The target is the asymmetrical bis(5'-nucleosyl)-tetraphosphatase of an unclassified Candidatus Peregrinibacteria organism, or possibly one domain of it: MSLILKTIGAILYRIENNQILYLLLQYPDKAWGFPKGIQDTGETFEQTAKREIWEETGIKKLELDTNHKFEFDYFCFYDGIKHHKFATLFLAKTEDKKVKISHEHLNFEWLNFEDALQKLTYDNNKRILKQAQEIIDKEKLGQ

The starting binder is a nanobody, numbered sequentially rather than by an antibody scheme: DVQLVESGGGLVQPGGSLRLSCAASESKLSKSTMAWYRQGPGEQRELVAVIVNDGDIAYADSVKGRFTISRDNAKNMVYLLMSNLRPEDTAVYYCNRFGKRPWGQGTQVTVSS

The site has a largely nonpolar patch (target L3, L5, I38, Y78, I81 and H83) with K85 nearby, a polar loop from Q39 to T41, and a mostly acidic area formed by helical E52, E55 and E56 and loop residue E104. Every structure and binding change here is a computer prediction, not an observation. Each mutant is compared with the incumbent, the best design so far.

## Mutant 1: Three side chains

V50S, Y59F and F98Y together are predicted to weaken binding. In the incumbent, CDR2's V50 rests against target L3, Y59 grazes I81, and CDR3's F98 meets L5, I38 and H83. The mutant cannot be placed reliably. New hydroxyls at 50 and 98 may suit this greasy patch poorly, but their effects are inseparable.

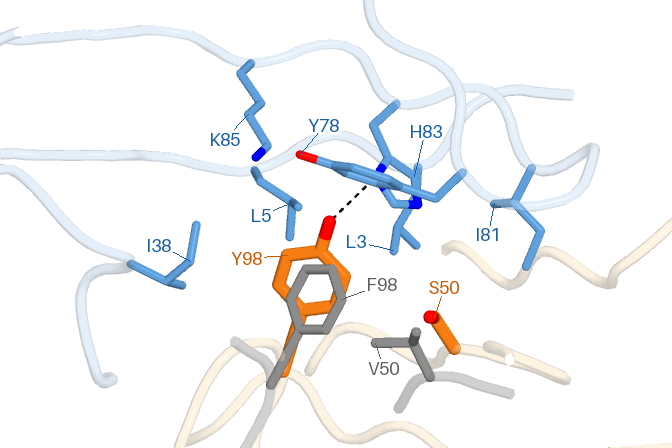
F98Y and V50S near target L3, L5, I38 and H83, with old side chains gray, new ones orange and target residues blue. Each close-up shows one of several predicted models, with close polar atoms joined by dashes; the description keeps to bonds found in a majority of the models.

## Mutant 2: An aspartate in CDR2

With D56L, predicted affinity is lower. The aspartate has no stable target contact to lose, and the mutant's position is uncertain, so contacts offer no explanation.

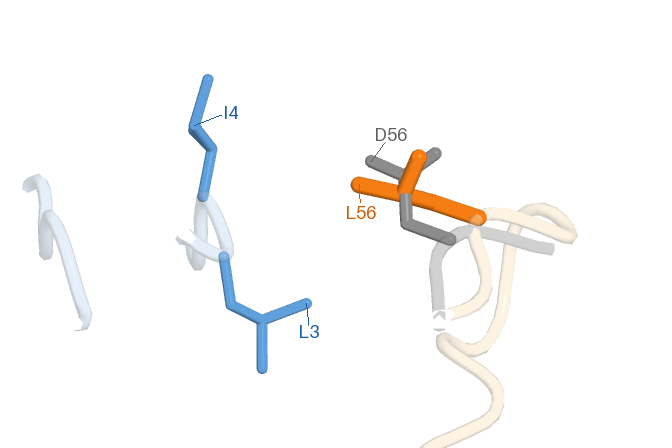
D56L beside target L3 and I4.

## Mutant 3: Two lysines

K31Y with K100D gives a predicted loss, and no trustworthy complex. CDR1's K31 originally lies against target T41, their backbones hydrogen-bonded, while CDR3's K100 forms salt bridges with E52 and E55. An aspartate would probably repel those glutamates, though the tyrosine may also contribute.

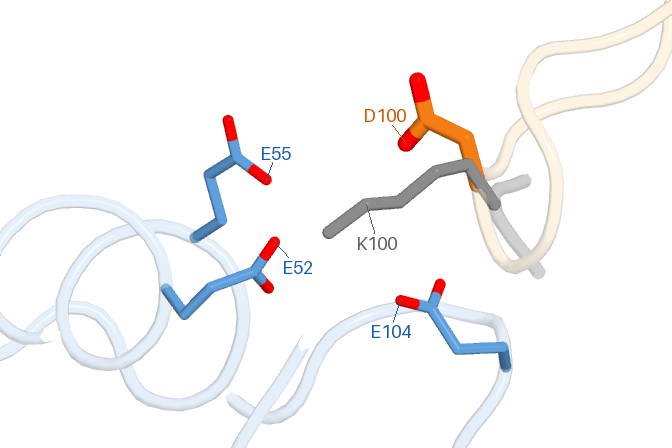
K100D, overlaid on the earlier design's pose, with target E52, E55 and E104.

## Mutant 4: An arginine in CDR3

R97Y is less likely to bind, by the model. The arginine pairs with target E55, despite sitting near the positive R51. Tyrosine cannot form that salt bridge, which may be why no convincing binding arrangement emerges.

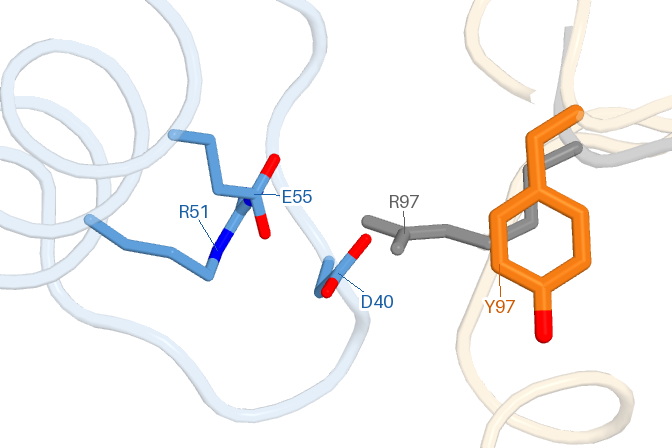
R97Y among target D40, R51 and E55.

## Mutant 5: CDR1 and the end of CDR3

For T33L, R101H and P102F, the predicted effect is negative. Binder T33 only brushes target I38, R101 lies against and hydrogen-bonds to H103 and E104, and P102 leans on H103. Bulk at 33 or 102 might crowd the interface, but the mutant's placement is too doubtful to tell.

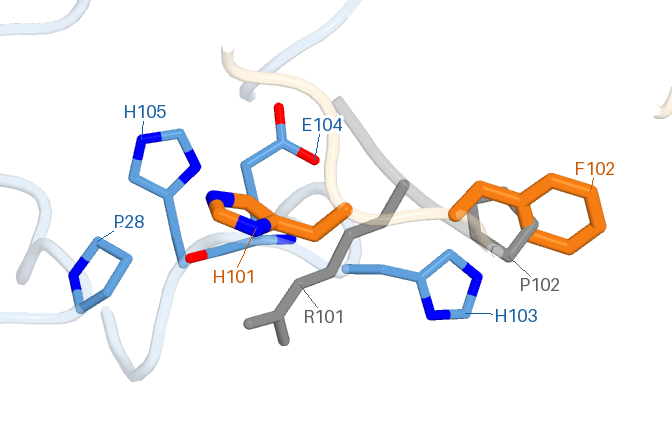
R101H and P102F, overlaid on the earlier design's pose, near target H103 and E104.

## Mutant 6: A glycine in CDR3

G99E is predicted to strengthen binding. Where glycine merely skims target E104, glutamate forms a salt bridge with K85, and the binder's K100 gains another with E104. The gain plausibly comes from these adjacent binder residues each finding an opposite charge. G99E joins the incumbent.

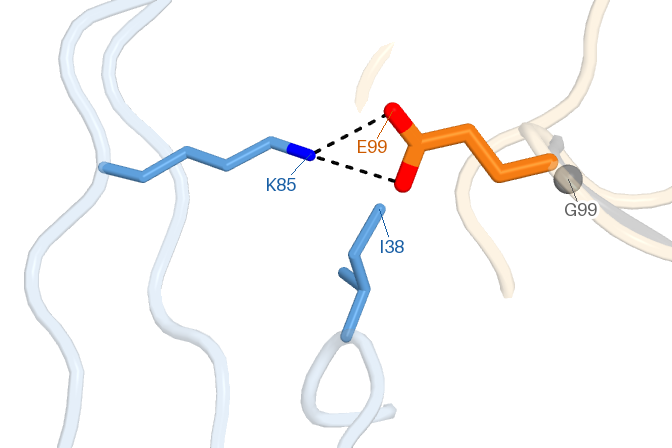
G99E with target I38 and K85.

## Mutant 7: An asparagine in CDR2

N53T leaves predicted affinity about the same. Asparagine hydrogen-bonds to target T41 and the Q39 backbone, whereas threonine only grazes T41. Framework L47 also loses contact with target D79. These interactions seem to add little, perhaps because water can satisfy the same polar groups. The incumbent keeps N53.

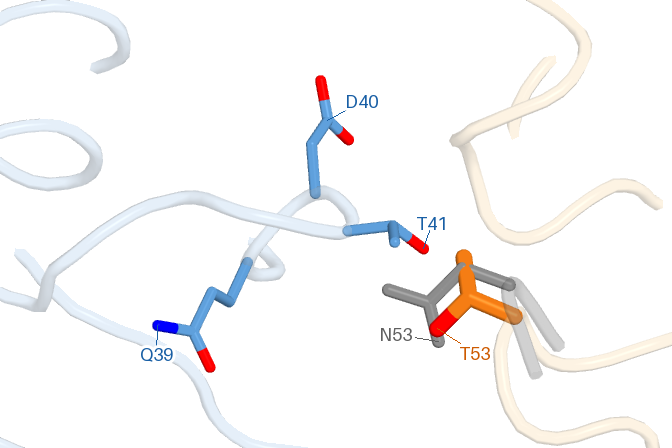
N53T beside target Q39, D40 and T41.

## Mutant 8: Positions 28 and 56

Combining K28D and D56L is predicted to weaken binding. CDR1 position 28 makes no lasting contact either way, and leucine gives up D56's faint touch on target L3. Elsewhere, binder S32 loses a hydrogen bond to target D40, and F98 loses contact with I38, suggesting an indirect effect on the loops.

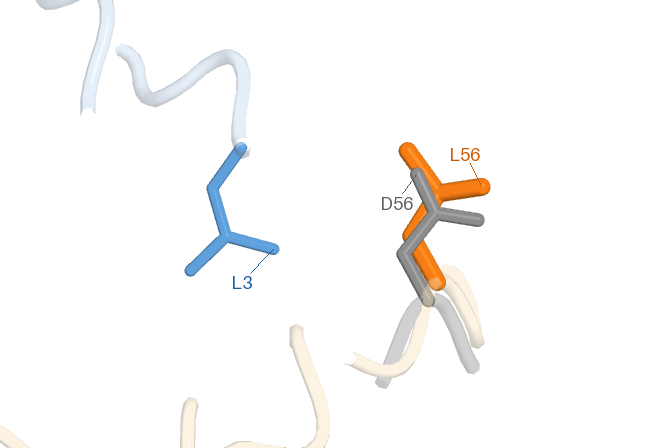
D56L near target L3.

## Mutant 9: A phenylalanine in CDR3

F98L brings a predicted gain. Phenylalanine touches target L5, I38, Y78 and H83, while leucine retains only I38. Contacts alone do not explain this, though a smaller, nonaromatic side chain may fit with less strain. The incumbent takes on F98L.

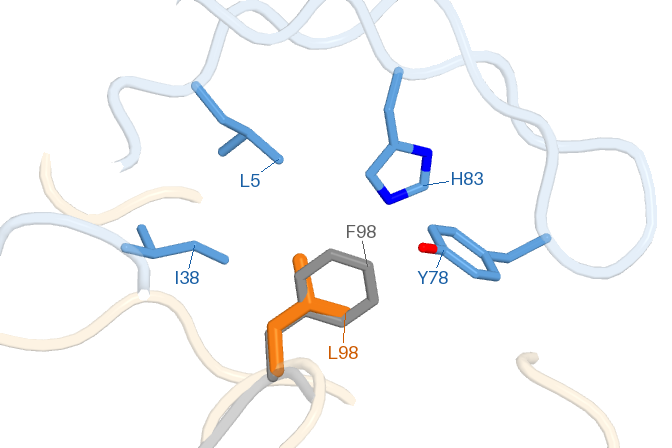
F98L among target L5, I38, Y78 and H83.

## Mutant 10: Neighbors in CDR2

With I57R and A58Y, the predicted effect is negative. Arginine loses isoleucine's light contact with target M1 and L3, and tyrosine sits against L3 as alanine does. Binder V52 leaves target L5, although L98 reaches it and K31 gains a backbone hydrogen bond to T41. The added charge or bulk may unsettle CDR2.

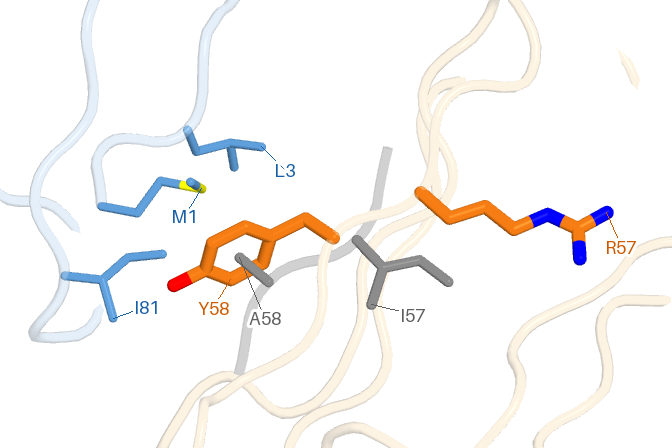
I57R and A58Y near target M1, L3 and I81.

## Mutant 11: Positions 31, 32 and 101

K31R, S32I and R101G make the design more likely to bind, by the model. R31 keeps the backbone hydrogen bond to target T41 and also rests against it. I32 gives up serine's hydrogen bond to target D40, which now forms a salt bridge with binder R97. G101 sheds arginine's contacts with H103 and E104 but keeps the backbone hydrogen bond to E104, and binder L98 reaches target H83. No replacement can be credited alone, and all three carry forward.

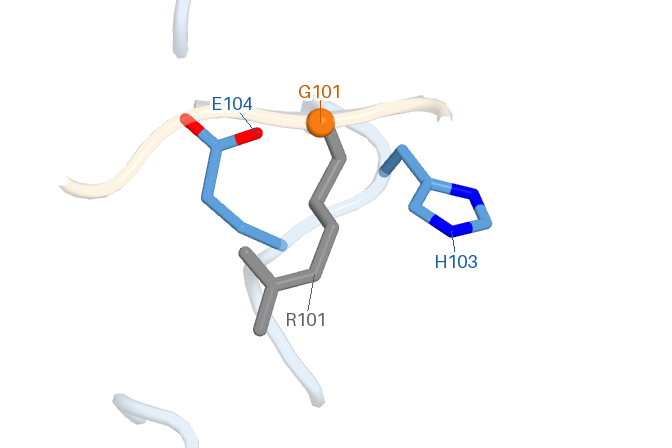
R101G beside target H103 and E104.

## Mutant 12: Positions 58, 99 and 101

A58F, E99H and G101R produce a large predicted loss. F58 extends beyond target L3 to M1 and I81, and R101 again lies against H103 and E104. H99 touches Y78 and hydrogen-bonds to H83, but the K85 salt bridge disappears. Framework L47 also loses its grip on target D79. The new contacts apparently cannot compensate, and the missing salt bridge is a plausible contributor.

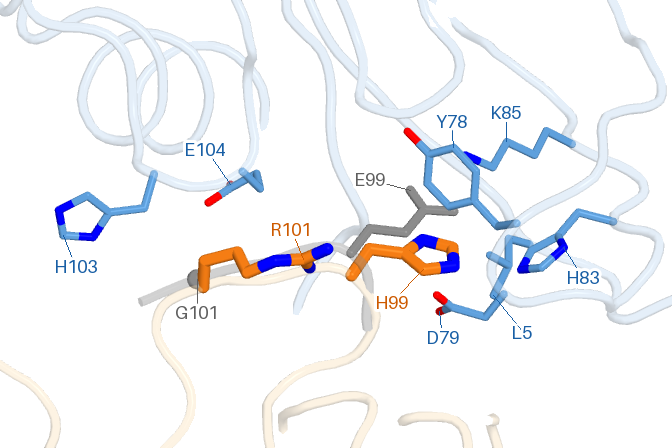
E99H and G101R with target Y78, H83, K85, H103 and E104.

## Mutant 13: Three charged side chains

Predicted affinity is far lower with D56E, L98R and E99D, and the model finds no dependable placement. The incumbent's D56 grazes target L3, L98 nestles against I38 and H83, and E99 pairs with K85. Arginine may bring charge into a nonpolar spot, and the shorter aspartate may struggle to reach K85, but neither is tested alone.

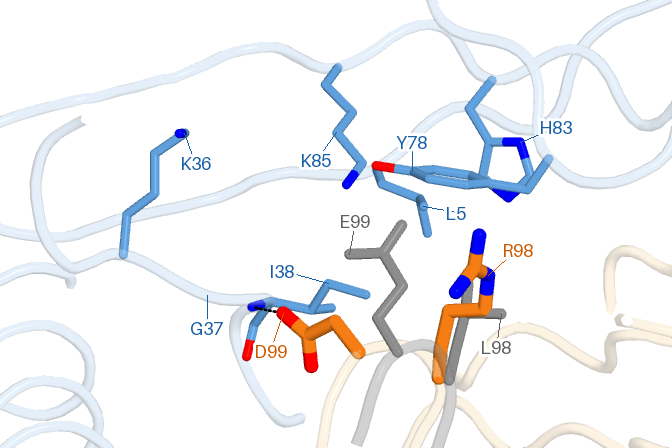
L98R and E99D near target I38, H83 and K85.

## Mutant 14: Positions 34 and 56

M34V with D56L makes no appreciable predicted difference. Neither side chain at 34 steadily contacts the target. Leucine at 56 now settles against target M1 and L3, but binder V52 loses L3 and L98 loses H83, perhaps cancelling any benefit. The incumbent stands.

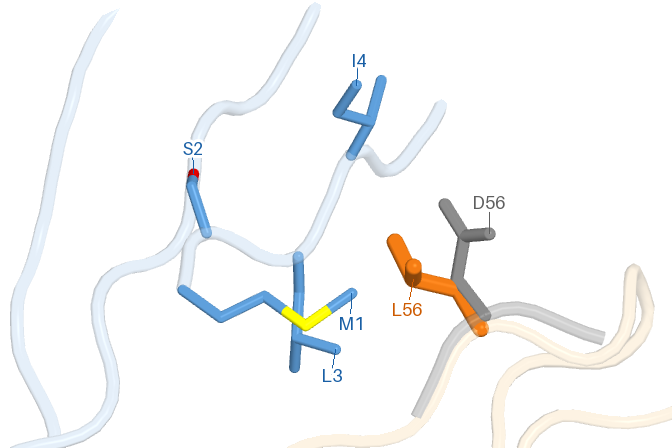
D56L beside target M1, L3 and I4.

## Mutant 15: A valine in CDR2

V50A is predicted to weaken binding. Valine presses against target L3, which alanine scarcely reaches. Lost hydrophobic contact is the likely reason, and would also fit the earlier mutant containing V50S.

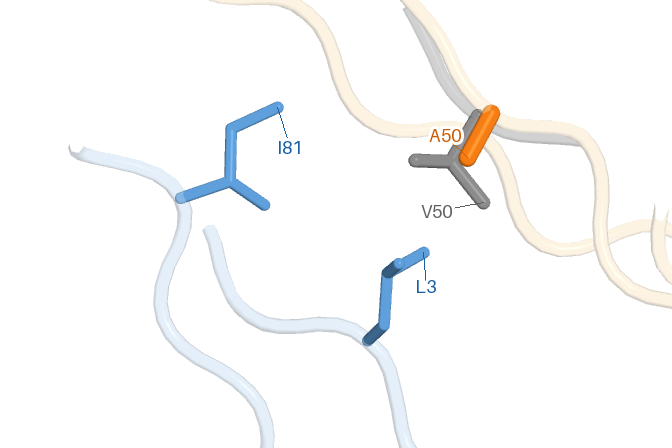
V50A with target L3 and I81.

## Mutant 16: Positions 52 and 56

For V52T with D56Q, predicted affinity is higher. Threonine loosens valine's hold on target L3 and L5. Glutamine, replacing an aspartate that only brushes L3, lies against I4 and hydrogen-bonds to its backbone. Its amide can donate a hydrogen bond, unlike leucine or a carboxylate, which may explain the gain, although V52T could contribute. Both are kept.

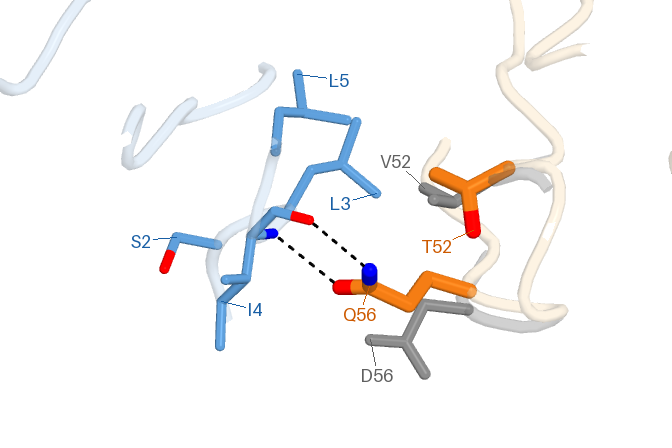
V52T and D56Q along target L3, I4 and L5.

## The resulting design

The best design carries K31R, S32I, V52T, D56Q, F98L, G99E and R101G. Its interface is modelled with confidence, and its predicted binding is far stronger than the starting nanobody's.

Final sequence: DVQLVESGGGLVQPGGSLRLSCAASESKLSRITMAWYRQGPGEQRELVAVITNDGQIAYADSVKGRFTISRDNAKNMVYLLMSNLRPEDTAVYYCNRLEKGPWGQGTQVTVSS

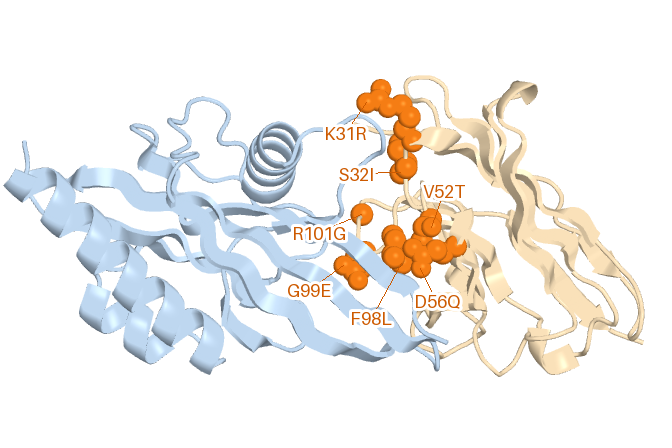
The final complex, with the target pale blue, the binder pale orange and side chains that differ from the start as orange spheres.

## What this target wants

The predictions favor a CDR3 that matches charges residue by residue. In the final model, binder R97 pairs with target D40, E99 with K85, and K100 with E52, E55, E56 and E104. Between them, position 98 prefers leucine to phenylalanine against I38 and H83. Glycine is enough at 101, where the backbone makes the hydrogen bond.

In CDR2, the predictions favor valine at 50 against target L3, and glutamine at 56, tested alongside T52, reaching the I4 backbone. Binder R31 holds target T41, and framework L47 lies against D79 and I81, while N53's hydrogen bonds appear dispensable.

The model argues against shrinking V50 or trading R97 for tyrosine, and leucine at 56 brings no predicted gain. Aromatics at 58, a polar or charged side chain at 98, changes to E99 and an acid at 100 also look unfavorable, though each appears only alongside other replacements. Throughout, well-placed charges and a good fit seem to matter more than additional contacts.